Engineer: The target is a cupin type-2 domain-containing protein from the PVC group: MKNKFLLIGLFAATSLFSEETWVHPHDDMKQYSMHGNFQKGLATKSMGAKEFEVWRASIAVGSKTPLHVHETEEVFIVLKGKIHAVVGDQEFDCIAPATLICPANIPHQLINIGDEPTDQILVLGVDSKIHNMNGDEMKLPWRE

The starting nanobody, numbered sequentially rather than by an antibody scheme, is: EVQLVESGGGLVQAGGSLRLSCVASGITSSFNSMAWYRQPPGNERDWVATIMFNLIRYADSVKGRFTVSRDNAKNTLYLQMNSLEPEDTATYYCWDFLARIWGQGTLVTVSS

Structure prediction before any mutation:
Amino acid sequence: MKNKFLLIGLFAATSLFSEETWVHPHDDMKQYSMHGNFQKGLATKSMGAKEFEVWRASIAVGSKTPLHVHETEEVFIVLKGKIHAVVGDQEFDCIAPATLICPANIPHQLINIGDEPTDQILVLGVDSKIHNMNGDEMKLPWRE
Amino acid sequence: EVQLVESGGGLVQAGGSLRLSCVASGITSSFNSMAWYRQPPGNERDWVATIMFNLIRYADSVKGRFTVSRDNAKNTLYLQMNSLEPEDTATYYCWDFLARIWGQGTLVTVSS
């Protein structure tokens, strides 16, 4: 299996598998919006990710995520903005540039407390189930 | 105002069992999203288990030994602790995620 971009023979570039399964340009990705939260799936299970999912997200000014819980650890790489984070019993500010590590199975919430939209990259387990505070699994369209 | 009171702690030998209770008083609408934490002597408070309605998750260190249950009629959250180890010695607290309040704590001492 090769990610070669060199043509080998007459038809080697046209296999049963897409030649672009390894590279996913961001301009082609759909952005989803939910209550002032904007999400793109940069690497998801449906895109072929096997161990980790990677998302790009933005929280609009005056907006917040719901309080929710992940089955796996979630890492936030905050590139822009000022976020107030609620993680279980603790609260703190995460001011870009910064990394926030949210433990598995402990509810968390991110609140934009700045004057610009946030910009963050999220990393989580590819099979991580995510639940709201009612215990219902959240169906997130950028993961499908 | 909601108050949380833990009970059921005590001295137990390794391999033994205890059941802790967390009773809510006052307005009880938030009792569906709760956690158990513990604070070993001289250490930070550690997460033990989360319950959100019927969703229950455990810390790896207690999986298979501890069970969370709830009796809504009594506004009581339970932590059944089996196969206790000396490392389980701690003050155990219940936490309400929505009200953001702690109980007063109950001490569990596991002797070897």

Analyst: Every structure and every change in binding here comes from computer prediction, with nothing measured at the bench.

Engineer: The first round is Y58D, in the nanobody's CDR2. The tyrosine has no lasting contact with the target. What happens?

Analyst: The edit is predicted to weaken binding, so the starting design remains the incumbent. The aspartate makes no steady contact either, but binder T50 loses its hydrogen bond to the backbone of target N105. The effect is probably indirect, through the shape of CDR2.

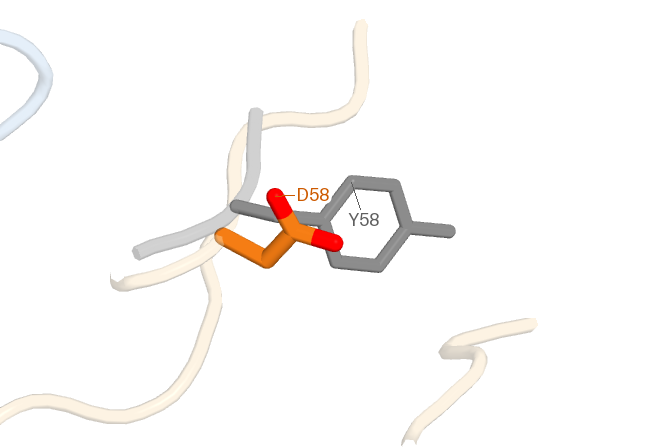
Y58D is shown with the old side chain in gray and the new one in orange; target residues, blue in these close-ups, are too distant to appear. In every panel, a dashed line is a polar contact in that particular model; a bond that most other predictions lack is treated as absent in the text.

Engineer: Next is F31V in CDR1, where the phenylalanine also stays clear of the target.

Analyst: That is a predicted gain, and V31 joins the incumbent. The valine is likewise out of contact, so the interface offers no explanation.

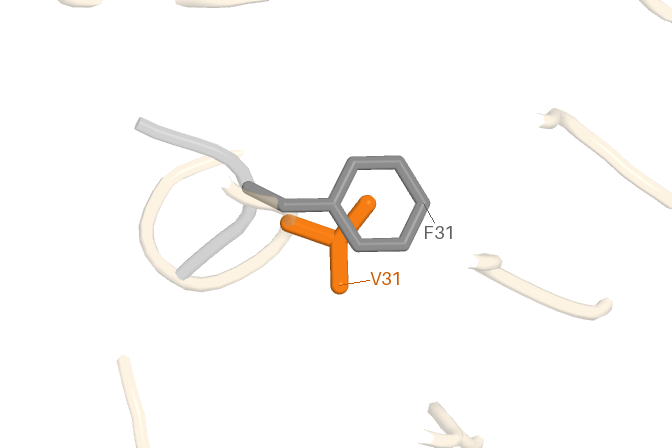
F31V is shown with no target residue near enough to draw.

Engineer: What about T50D, F53D, R57Y and R100N together? In CDR2, T50 bonds to the backbone of target N105, F53 rests on target N134, and R57 lies along target N105 while forming a salt bridge with target E71. In CDR3, R100 pairs with target E91 and hydrogen-bonds to the backbone of target G88 and D89.

Analyst: The variant is far inferior by the score, and its position on the target is uncertain. Trading two positive charges for two negative ones plausibly suits this acidic surface poorly, but no single edit can be blamed.

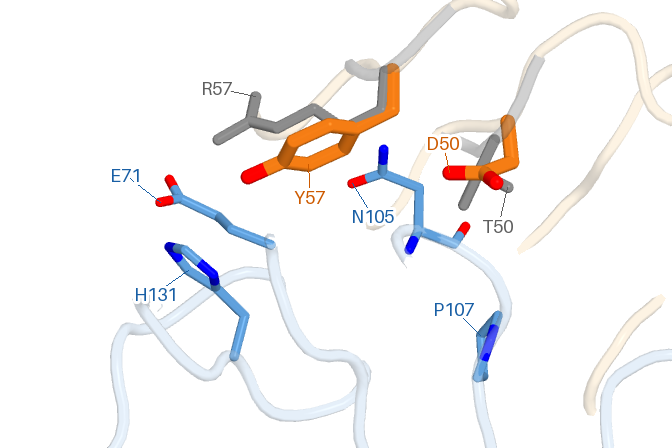
R57Y and T50D, laid onto the earlier design's pose, appear with target E71, N105, P107 and H131.

Engineer: And R57G alone, at the arginine that touches target E71 and N105?

Analyst: A large predicted loss. Glycine only grazes target N105, and the salt bridge is gone. Binder F53 and L98 pick up contact with target M133, but with CDR2 as it stands, that apparently cannot replace the charge pair.

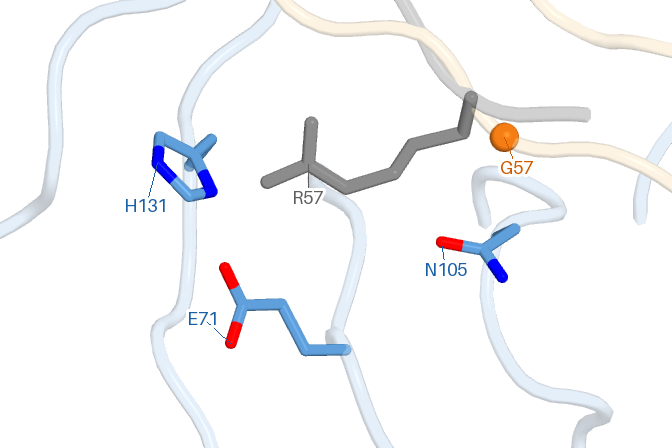
R57G is shown with target E71, N105 and H131.

Engineer: Suppose that same arginine becomes isoleucine, R57I.

Analyst: Binding is predicted to weaken sharply. Isoleucine still meets target N105, and binder L55 gains contact with target G135, but binder T50 loses its backbone hydrogen bond. A hydrocarbon side chain cannot pair with target E71, which likely matters in this version of the loop.

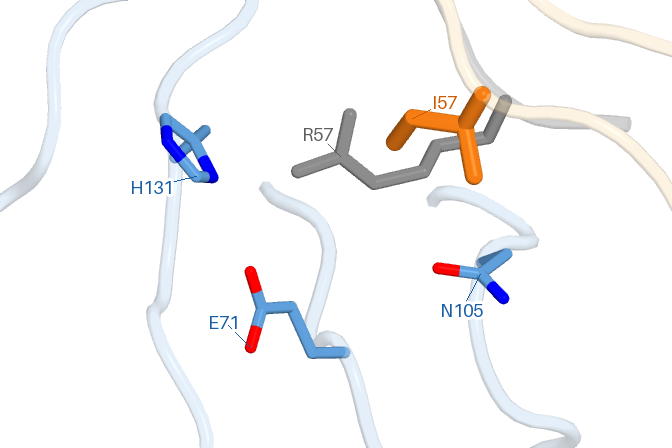
R57I is shown with target E71, N105 and H131.

Engineer: Now S33Q with R100E. S33, in CDR1, hydrogen-bonds to the backbone of target M133, and R100 holds target G88, D89 and E91.

Analyst: The pair brings a large predicted loss, with no dependable placement on the target. Glutamate would face the like charge of target E91, and glutamine may be too long for the serine's bond. Either could be responsible.

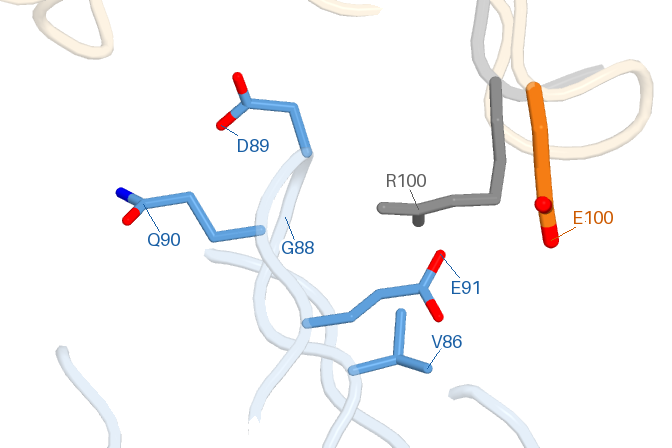
R100E is shown with target V86, G88, D89, Q90 and E91.

Engineer: How do F53Y and L98E fare? F53 sits against target N134, and L98, in CDR3, just brushes target L67.

Analyst: They are inferior by the score. The tyrosine touches target M133 as well as N134, and binder T50 reaches target P107, while the glutamate has no steady partner. A charge may be unwelcome near target L67, though the two edits cannot be separated.

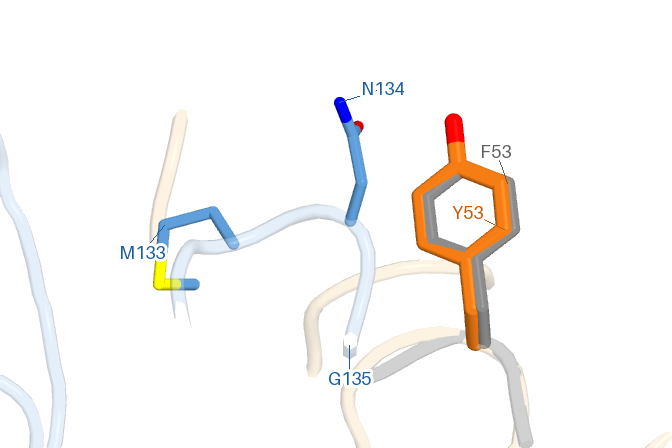
F53Y is shown with target M133, N134 and G135.

Engineer: Then L55A in CDR2, where the leucine leans on target H131.

Analyst: This one is far inferior by the score. Alanine makes only glancing contact with target G135, and binder R57 loses its salt bridge to target E71. Bulk at position 55 probably both fills space and steadies the neighboring side chains.

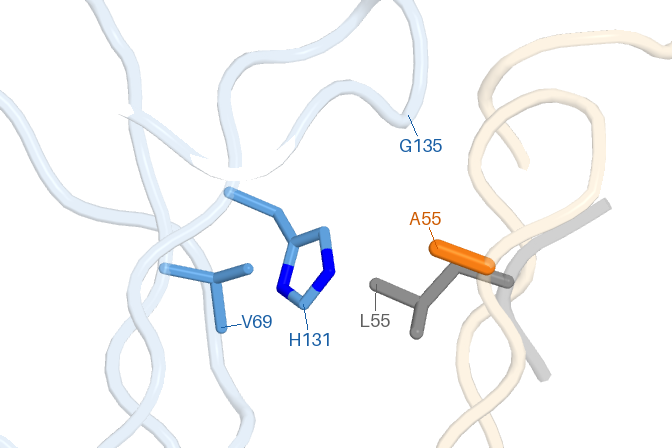
L55A is shown with target V69, H131 and G135.

Engineer: What of M52I with L55Y? M52, also in CDR2, lies against target V69 and M133, and L55 against target H131.

Analyst: Together they are predicted to strengthen binding, and both enter the incumbent. Isoleucine keeps the methionine's hydrophobic partners. Tyrosine spreads across target V69, E71 and H131 and hydrogen-bonds to target N105, while binder F53 and L98 gain contact with target M133. A broad ring with a polar tip seems to suit this mixed patch, although neither edit is tested alone.

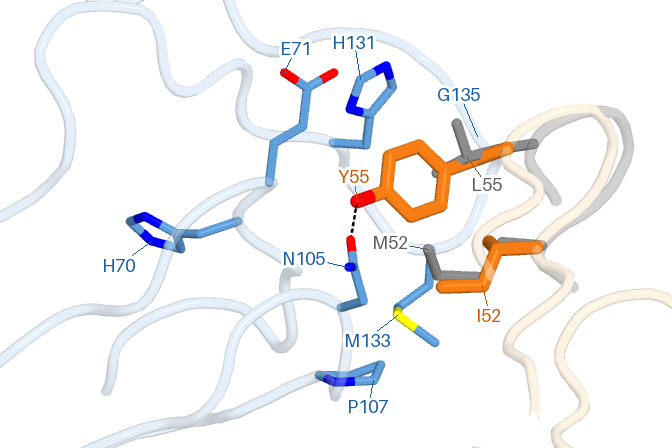
M52I and L55Y are shown with target H70, E71, N105, P107, H131, M133 and G135.

Engineer: The next round combines Y55S, R57L, F97V and R100H. Y55 has the contacts you just gave, the arginines pair with target E71 and E91, and F97, in CDR3, covers target G88, P107 and M133.

Analyst: The predicted loss is large, and no reliable binding arrangement emerges. Two large aromatic side chains and both salt-bridging arginines go at once, which probably leaves too little to hold the target.

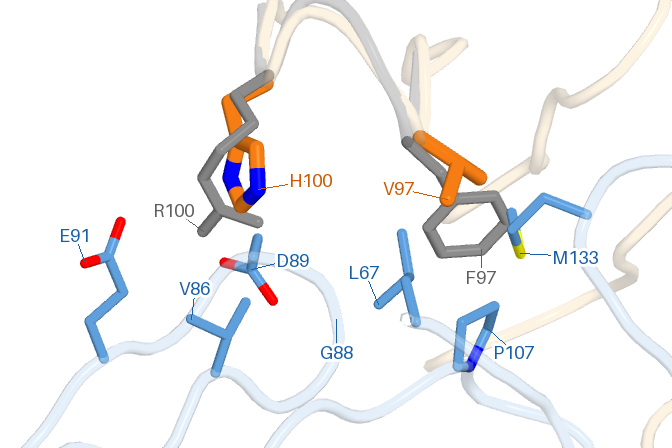
R100H and F97V, laid onto the earlier design's pose, appear with target L67, V86, G88, D89, E91, P107 and M133.

Engineer: And I52V, Y55K, R57L and R100L? I52 touches target V69 and M133, Y55 spans the patch around target H131, and the arginines make their salt bridges.

Analyst: Far inferior by the score, again without a trustworthy position. Leucines cannot pair with the target's glutamates, and lysine lacks tyrosine's flat face. Those are plausible causes, but their shares are unknown.

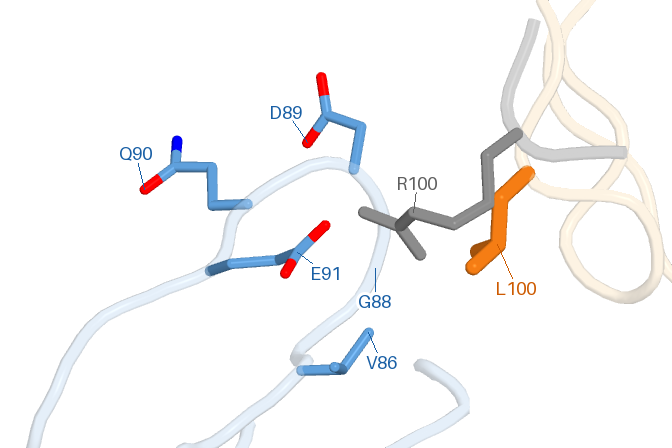
R100L is shown with target V86, G88, D89, Q90 and E91.

Engineer: Take T50N, F53W, R57Q and R100L. T50 bonds to the backbone of target N105, F53 now touches target M133 and N134, and the arginines still meet target E71 and E91.

Analyst: These are predicted to weaken binding greatly, and where the nanobody sits is unclear. Every variant so far that replaces binder R100 behaves this way. That suggests its charge and backbone bonds matter, though other edits always accompany the change.

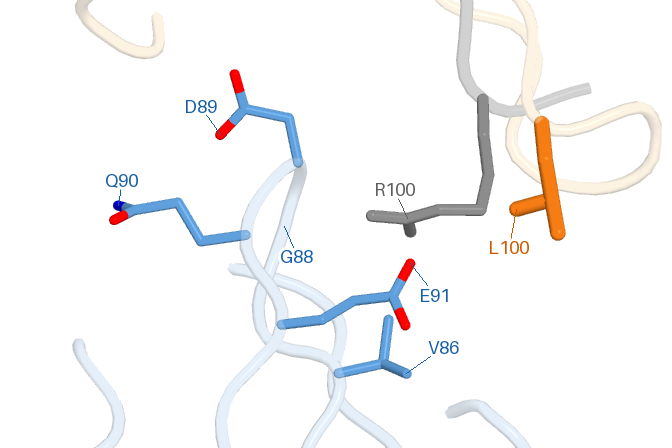
R100L appears beside target V86, G88, D89, Q90 and E91.

Engineer: What does F53L do by itself, where the ring touches target M133 and N134?

Analyst: It gives a predicted loss. Leucine keeps contact with target N134 but not M133. In this loop it likely covers less of the methionine than the ring does, with nothing gained in exchange.

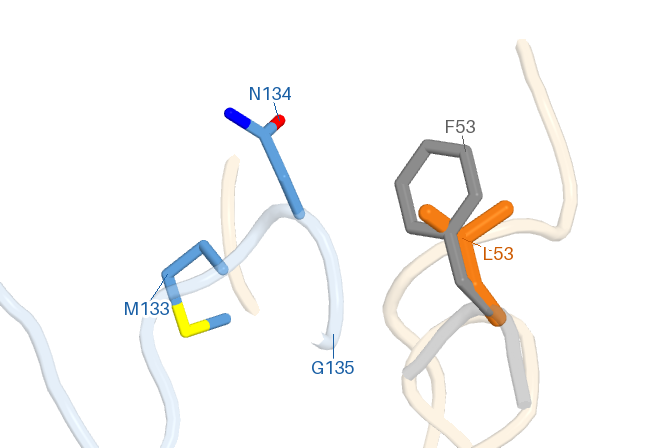
F53L is shown with target M133, N134 and G135.

Engineer: Now W95M and F97I, both in CDR3. W95 lies over target G88 and D89, and F97 over target G88, P107 and M133.

Analyst: A large predicted loss follows. Methionine retains only target D89, and isoleucine only target P107, so neither covers target G88. Glycine leaves its backbone exposed, and flat rings probably fit there better than these smaller side chains.

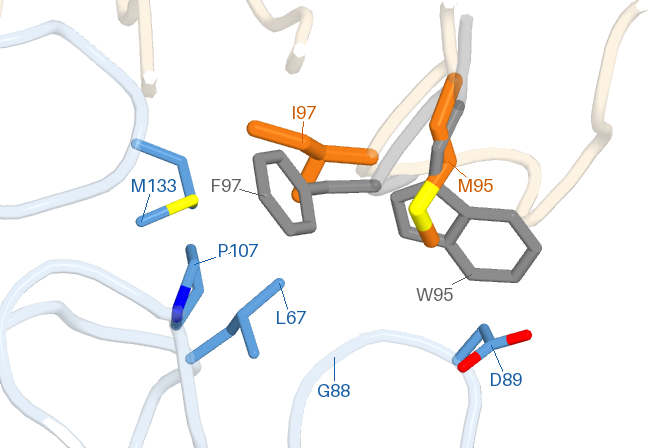
F97I and W95M are shown with target L67, G88, D89, P107 and M133.

Engineer: How about S29A, F53G, N54G and R57G? S29 in CDR1 and N54 in CDR2 have no steady partners. F53 touches target M133 and N134, and R57 touches target N105 and pairs with target E71.

Analyst: The variant is superior by the score and becomes the incumbent. A29 and G54 stay out of contact, G53 skims target N134 and G135, and G57 skims target N105. The additions come elsewhere: binder N32 bonds to the backbone of target M133, binder I52 reaches target P107, and binder Y55 bonds to the backbone of target H70.

Engineer: Why does R57G fare differently this time?

Analyst: Its surroundings differ. Tyrosine now occupies position 55, and three glycines may let CDR2 settle more closely around it, making the salt bridge dispensable. That is an inference, and none of the four edits earns individual credit.

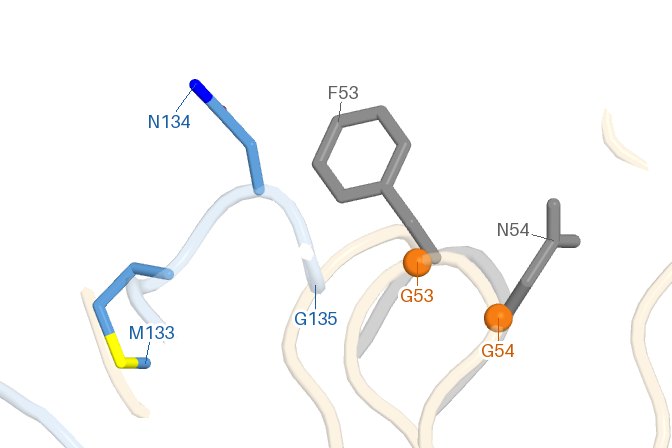
F53G and N54G are shown with target M133, N134 and G135.

Engineer: And G57E, where the glycine lightly touches target N105?

Analyst: That is predicted to weaken binding considerably. Glutamate presses against target N105, while binder Y55 loses its close fit to that residue and its bond to the backbone of target H70. The new side chain probably crowds the tyrosine, and may also be repelled by target E71.

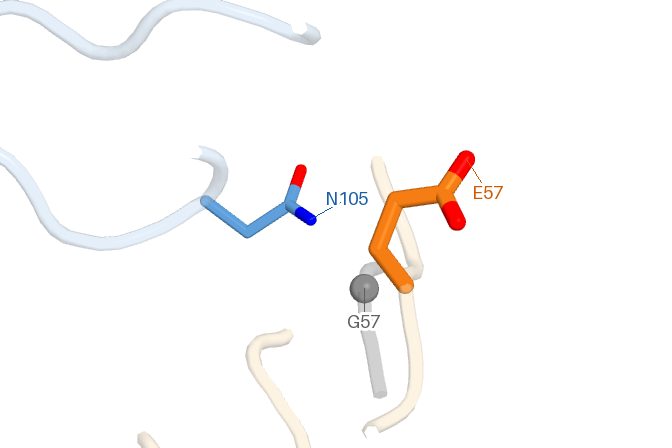
G57E is shown with target N105.

Engineer: Which design comes out best overall?

Analyst: The one carrying S29A, F31V, M52I, F53G, N54G, L55Y and R57G. It is far superior to the start by the score, and its interface is predicted with confidence: EVQLVESGGGLVQAGGSLRLSCVASGITASVNSMAWYRQPPGNERDWVATIIGGYIGYADSVKGRFTVSRDNAKNTLYLQMNSLEPEDTATYYCWDFLARIWGQGTLVTVSS

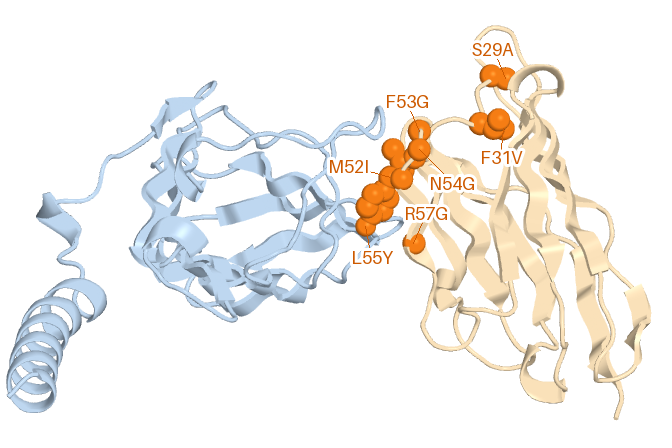
The final complex shows the target in pale blue and the binder in pale orange, with side chains that differ from the start as orange spheres.

Engineer: So what does this target want from a binder?

Analyst: The predictions favor aromatic rings at binder positions 95 and 97 over target G88, with arginine at 100 bonding to that backbone and pairing with target E91. Hydrophobic I52, F97 and L98 on the binder gather around target M133, while small polar N32, S33 and T50 bond to the backbone of target M133 or N105. The framework contributes too, with Y37 and W102 at target D89, and W47 at target N105 and I106.

In CDR2, they favor tyrosine at 55, reaching target V69, H70, E71, N105 and H131. Position 57 depends on context: arginine is preferred in the original loop, while glycine works alongside Y55, G53 and G54. They argue against shrinking 55 or the CDR3 rings, against replacing R100, and against adding acidic side chains near this already acidic surface.